# Side-chain changes in a minibinder against a DUF3368 protein

The starting design is a helical minibinder of 84 residues, modelled against a DUF3368 domain-containing protein from Hanamia caeni, whose sequence here may cover just one domain.

Target: MVVVSDTSPVVCLIHLKQTNLLEKLFAQVLIPHSVYKELLQSDIIDNYFLHQNPFFKIKNPVNTAIVKKLGKQLDIGESEAIALSIEEKPEFLLIDESLGREIALQYNLSIKGTLGILLLGKQRKYLSEIKPLIFILQNEINFRIKPSLLQLVLQQANEQ

Starting design: QSSSASASERLAQRAIAMMDSGNVDIAEIRAIMAEQAKEVAYLQEQIEANEGSPELEGLKEQLRKLRSVRGDLRAISYDIYPDQ

The binder sits on the target mainly through its third helix. Binder Arg74 and Tyr78 lie against target Leu105, while binder Ile76 and Ile80 meet the target helix carrying Leu149, Leu152 and Val153. Binder Asp72 and Asp79 form salt bridges with target Lys146 and Arg101, respectively. Near the end of the binder's first helix, Met19 and Val24 also rest on target Leu152.

Structures and outcomes are all computed rather than measured, with each effect drawn from a comparison of predicted interfaces. Every change is made in the binder, on the best design so far, called the baseline.

## Arginine 67 to asparagine, proline 82 to glutamine

Against the baseline, predicted binding favors the baseline by a wide margin. Arg67, in the third helix, only grazes target Glu102, as Pro82 in the tail does target Lys112. The variant cannot be placed reliably, and such faint contacts do not explain so large a loss.

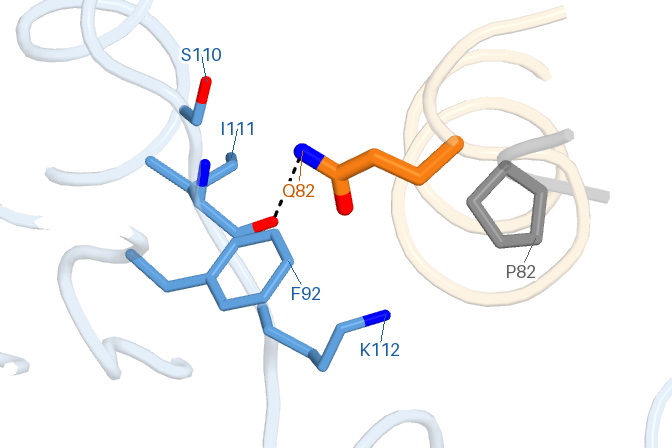
Proline 82 to glutamine near target Ile111 and Lys112, with the old side chain gray, the new one orange and target residues blue. Throughout, dashed lines are the polar contacts of just the one model drawn; only those that persist from model to model count as bonds in the text.

## Tyrosine 78 to phenylalanine, aspartate 79 to histidine

If you make these changes, predicted binding drops sharply, and no dependable pose emerges. In the baseline, Tyr78 rests on target Leu105 and Ile111, while Asp79 pairs with target Arg101 and hydrogen-bonds to the Gly113 backbone. Losing the hydroxyl, the negative charge or both could be responsible.

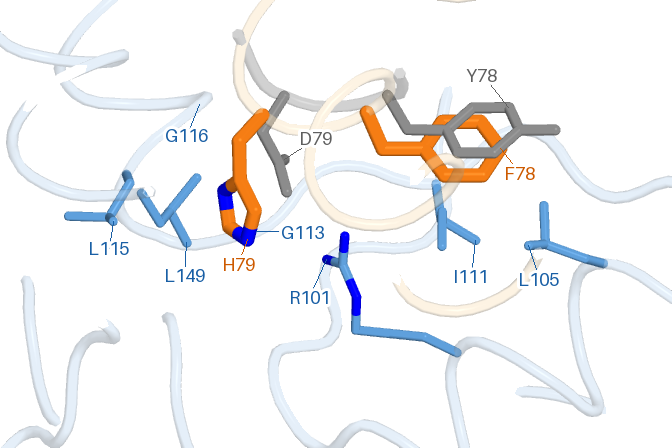
Tyrosine 78 to phenylalanine and aspartate 79 to histidine, with target Arg101, Leu105, Ile111 and Gly113.

## Arginine 67 to lysine, alanine 75 to aspartate

Following these changes, predicted binding is reduced. Lys67 keeps no steady hold on the target. Where Ala75 only brushes target Arg101 and Leu149, Asp75 forms a salt bridge with the first and presses on the second. Binder Arg74 gains a salt bridge to target Glu102 but sits close to the like-charged Arg101, and binder Gly22 loses its backbone hydrogen bond to target Gln155. These costs, or a charge beside leucine, may outweigh the gains.

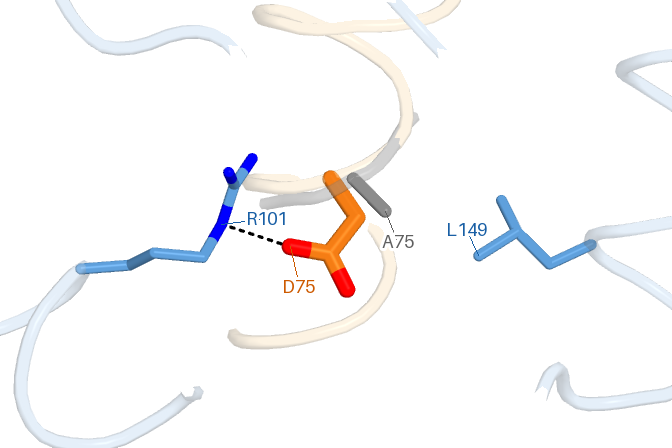
Alanine 75 to aspartate, with target Arg101 and Leu149.

## Aspartate 72 to alanine, tyrosine 78 to histidine

Set against the baseline, this design is far behind in predicted binding, and its placement is uncertain. Alanine cannot reproduce the salt bridge from Asp72 to target Lys146. Histidine offers a smaller, more polar ring to target Leu105 and Ile111. Either could account for the decline.

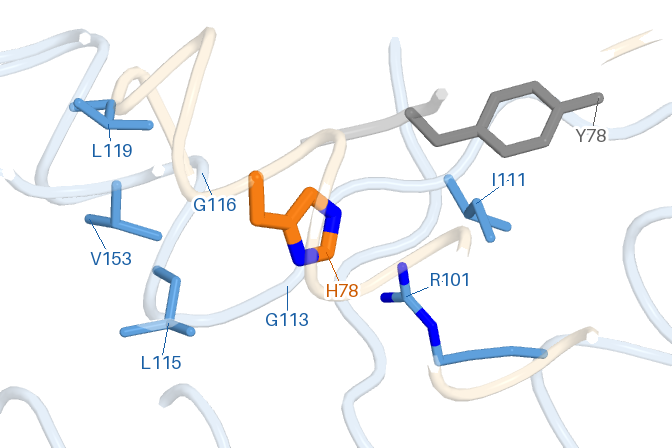
Tyrosine 78 to histidine, laid onto the baseline pose, with target Arg101, Ile111 and Leu115.

## Aspartate 72 to alanine, tyrosine 81 to valine

Make this pair of changes and predicted binding falls steeply, again without a trustworthy pose. The charge facing target Lys146 goes, along with the ring just past the third helix that lies on target Gln156. The recurrence casts suspicion on Ala72 without isolating it.

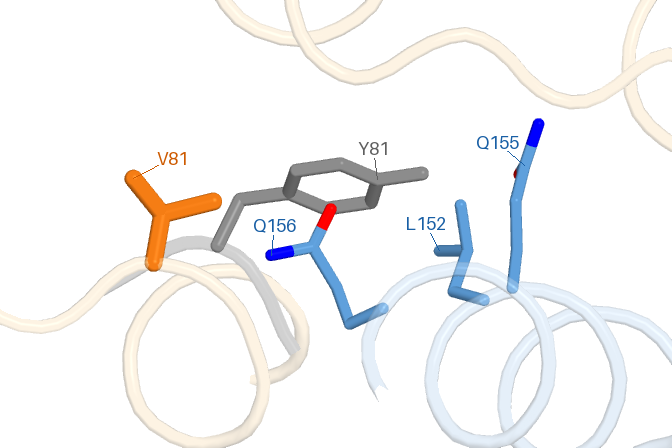
Tyrosine 81 to valine, with target Leu152, Gln155 and Gln156.

## Glycine 22 to phenylalanine, tyrosine 78 to phenylalanine

After these changes, predicted binding is much weaker. Phe78 keeps the tyrosine's contacts with target Leu105 and Ile111. In the loop after the first helix, Phe22 settles on target Gln151 and Leu152, but the glycine's backbone hydrogen bond to target Gln155 disappears. Glycine permits backbone angles that larger residues resist, so the loop may be strained, though the missing hydroxyl at 78 could also matter.

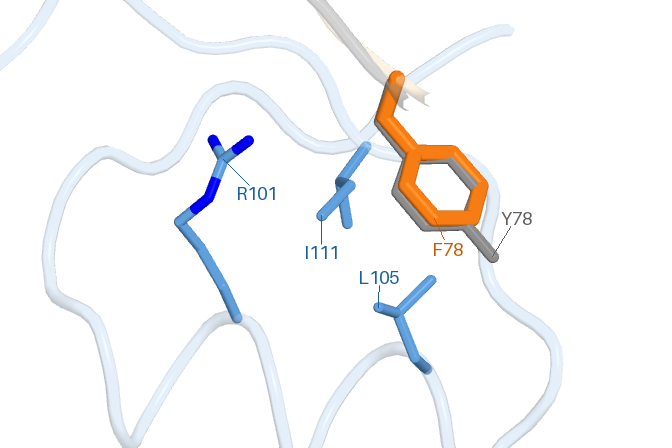
Tyrosine 78 to phenylalanine, with target Arg101, Leu105 and Ile111.

## Methionine 33 to leucine, isoleucine 76 to valine

Between this design and the baseline, the baseline has a large predicted advantage. Position 33, in the second helix, has no lasting target contact with either residue. Val76, one carbon shorter than isoleucine, scarcely reaches target Leu149 and Leu152. That looser fit is the likelier cause, and new links from binder Ser68 to target Lys146 and binder Arg70 to target Glu102 do not compensate.

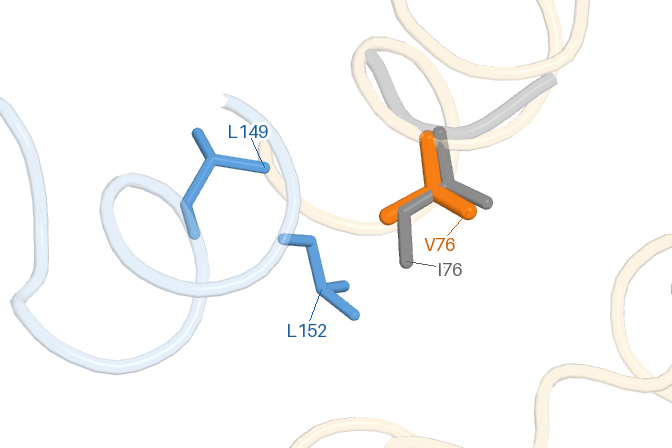
Isoleucine 76 to valine, with target Leu149 and Leu152.

## Methionine 19 to alanine, aspartate 72 to proline, isoleucine 76 to phenylalanine

If you make all three changes, predicted binding goes down heavily and the model finds no convincing pose. Alanine shortens the side chain that covers target Leu152. Proline removes the partner of target Lys146 and tends to break helices. Phenylalanine may crowd the spot where Ile76 meets target Leu149 and Leu152.

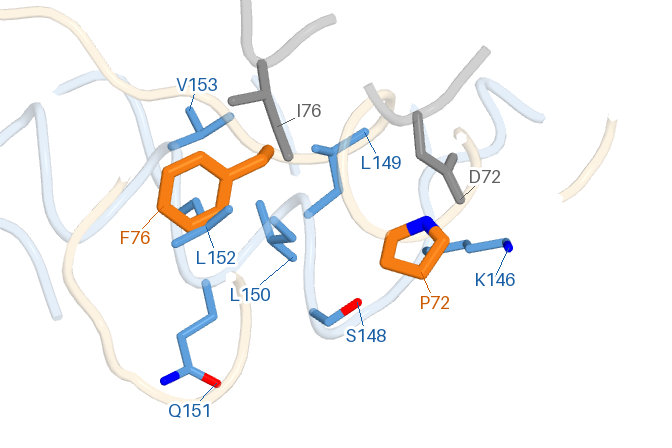
Aspartate 72 to proline and isoleucine 76 to phenylalanine, laid onto the baseline pose, with target Lys146, Leu149 and Leu152.

## Aspartate 20 to glutamate, arginine 67 to glutamine

Following these changes, predicted binding is essentially unaltered. Asp20, in the first helix, skims target Ser148 and Gln151, and Glu20 skims only Ser148. Gln67 turns a glancing contact with target Glu102 into a hydrogen bond. Both positions seem peripheral in this pose, and the starting design remains the baseline.

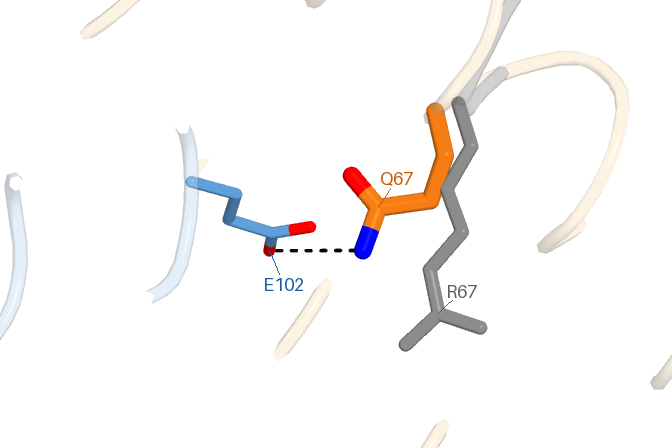
Arginine 67 to glutamine, with target Glu102.

## Tyrosine 78 to phenylalanine, aspartate 79 to glutamine

Compared with this design, the baseline wins by far in predicted binding. The variant has no reliable pose. Glutamine can hydrogen-bond, but it is longer than Asp79 and has no charge to offer target Arg101. Phe78 is also present, so the cause stays ambiguous.

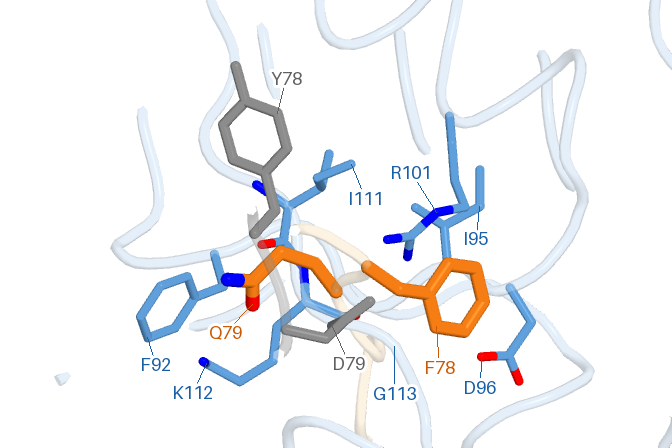
Tyrosine 78 to phenylalanine and aspartate 79 to glutamine, laid onto the baseline pose, with target Arg101, Ile111 and Gly113.

## Glutamine 13 to lysine, valine 69 to threonine, arginine 74 to isoleucine

Make these three changes and predicted binding goes up. Positions 13 and 69 have no steady target contact before or after. Ile74 gives up the arginine's hydrogen bond to target Ser98 but still lies on Glu102 and Leu105, and binder Arg70 gains a salt bridge to that glutamate. A compact hydrophobic residue plausibly suits the leucine and avoids a positive charge near target Arg101. All three changes enter the baseline.

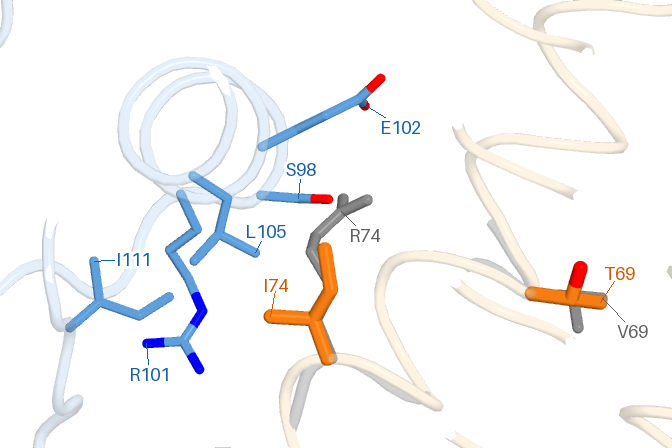
Valine 69 to threonine and arginine 74 to isoleucine, with target Ser98, Arg101, Glu102 and Leu105.

## Valine 24 to isoleucine, arginine 70 to histidine

With these changes, predicted binding is enhanced. Ile24 keeps the loop against target Leu152, perhaps covering it more fully. His70 rests on target Glu102 in place of the arginine's salt bridge, which therefore appears dispensable. Binder Ile74 now also meets target Arg101, while binder Ile80 leaves target Leu119. Neither change can be credited separately, and both carry forward.

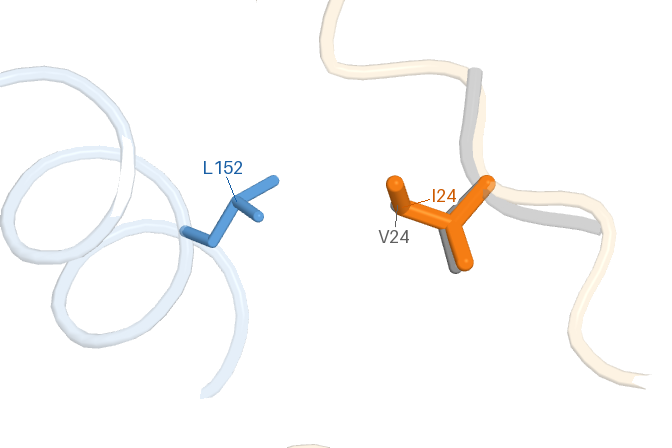
Valine 24 to isoleucine, with target Leu152.

## Serine 68 to glycine, aspartate 79 to asparagine, tyrosine 81 to phenylalanine

In predicted binding, the advantage lies heavily with the baseline. Asn79 hydrogen-bonds to the backbone of target Gly113 and Gly116 but loses the salt bridge to Arg101. Phe81 stays on target Gln156, although binder Ile80 loses a backbone hydrogen bond that it makes to that residue in the baseline. Gly68, like the serine, hardly touches target Lys146 and may loosen the helix. The lost charge is a plausible cause, consistent with the histidine and glutamine designs at 79.

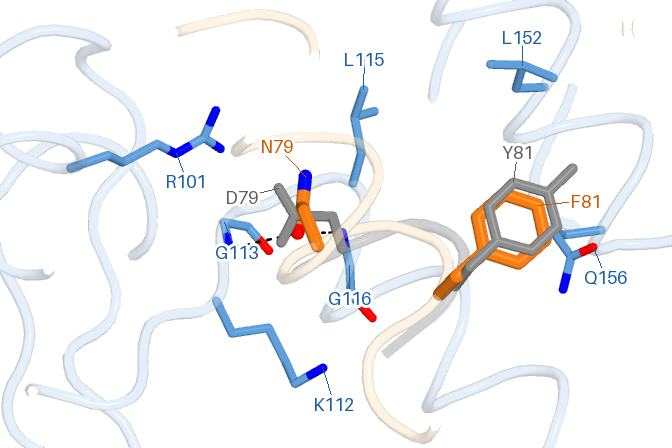
Aspartate 79 to asparagine and tyrosine 81 to phenylalanine, with target Arg101, Gly113, Gly116 and Gln156.

## Isoleucine 74 to arginine, tyrosine 81 to glutamine

If you make these changes, predicted binding declines sharply, and the binder shifts. Arg74 stays on target Leu105 and hydrogen-bonds to its backbone, but leaves Arg101 and Glu102. Gln81 abandons target Gln156 and only brushes Gln123. Binder Ala75 and Tyr78 find new hydrogen bonds, while binder Arg67 and His70 lose their hold on target Glu102. The starting pose accommodates Arg74, so losing the ring at 81 may contribute to the shift.

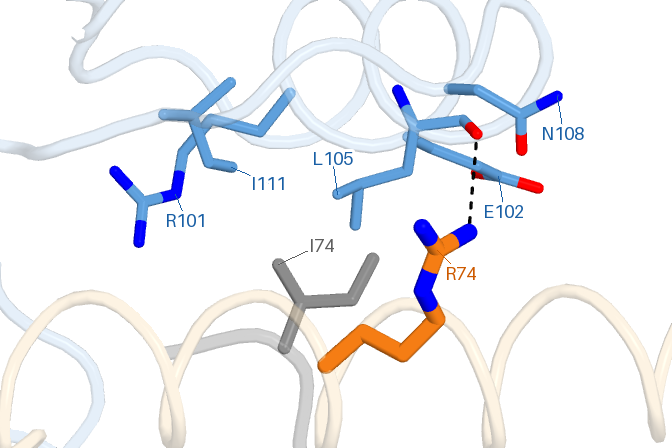
Isoleucine 74 to arginine, with target Arg101, Glu102 and Leu105.

## Aspartate 72 to isoleucine, isoleucine 80 to arginine

Following these changes, predicted binding is greatly reduced, leaving no credible pose. In the baseline, Asp72 pairs with target Lys146 and touches Leu149, while Ile80 nestles against target Leu152, Val153 and Gln156. The design removes a charge from a salt bridge and puts one on a largely hydrophobic patch, and both are probably costly.

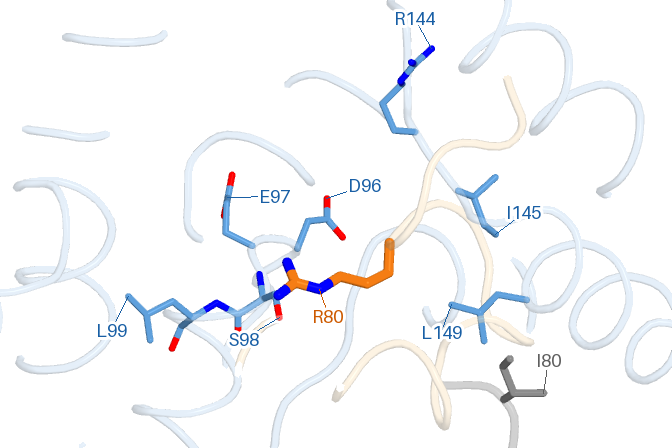
Isoleucine 80 to arginine, laid onto the baseline pose, with target Ser98, Arg144, Ile145 and Leu149.

## Methionine 19 to isoleucine, alanine 75 to leucine

Against the baseline, this design has the predicted advantage. Met19 by now rests on target Leu149, and Ile19 adds Ser148. Leu75 reaches target Leu115 and Leu149, apparently filling hydrophobic space that alanine leaves open and aspartate suits poorly. Binder Asp79 gains a hydrogen bond to the backbone of target Gly116, while binder Ile80 loses its own to target Gln156. The gain belongs to the pair, and both changes are kept.

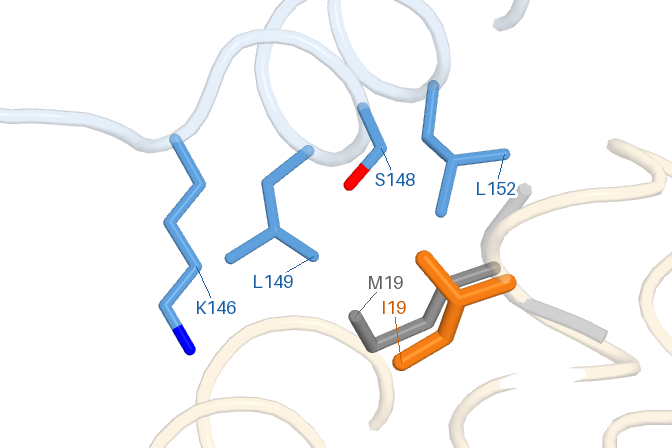
Methionine 19 to isoleucine, with target Lys146, Ser148, Leu149 and Leu152.

## The resulting design

This last design is the best overall, with a confidently modelled interface and far better predicted binding than the start. It carries Lys13, Ile19, Ile24, Thr69, His70, Ile74 and Leu75.

Final design: QSSSASASERLAKRAIAMIDSGNIDIAEIRAIMAEQAKEVAYLQEQIEANEGSPELEGLKEQLRKLRSTHGDLILISYDIYPDQ

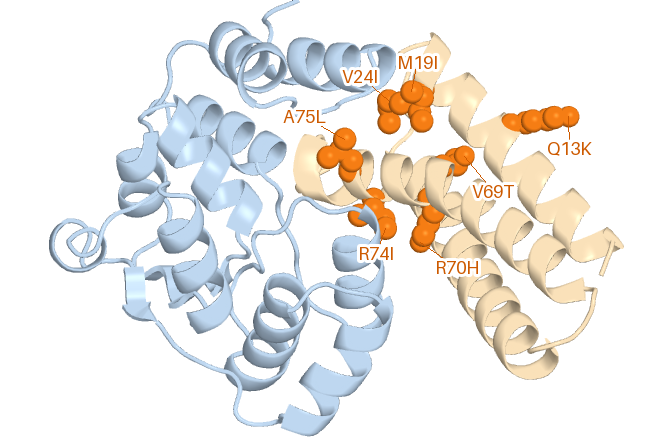
The whole final complex, with the target pale blue, the binder pale orange and side chains that differ from the start as orange spheres.

## What this target wants

The predictions favor a helix that lays aliphatic side chains on the target's leucines: binder Ile74 on Leu105, Leu75 on Leu115 and Leu149, Ile76 on Leu149 and Leu152, and Ile80 on Leu152 and Val153. Binder Ile19 and Ile24 extend that cover over target Leu149 and Leu152. Because the changes always come in groups, each preference is an inference.

They also favor keeping binder Asp72 opposite target Lys146, and binder Asp79 opposite target Arg101 and the backbone of Gly113 and Gly116. Binder Tyr78 is best left on target Leu105 and Ile111, Tyr81 on target Gln156, and Gly22 by target Gln155. Every design replacing one of these five fares far worse in the model. Binder positions 67 and 70, beside target Glu102, appear to accept some neutral polar residues.

The predictions argue against removing either aspartate's charge, putting a charge at 75 or 80, shrinking or enlarging Ile76, or placing proline or glycine in the third helix. They give no reason to pursue new salt bridges at the expense of close hydrophobic packing.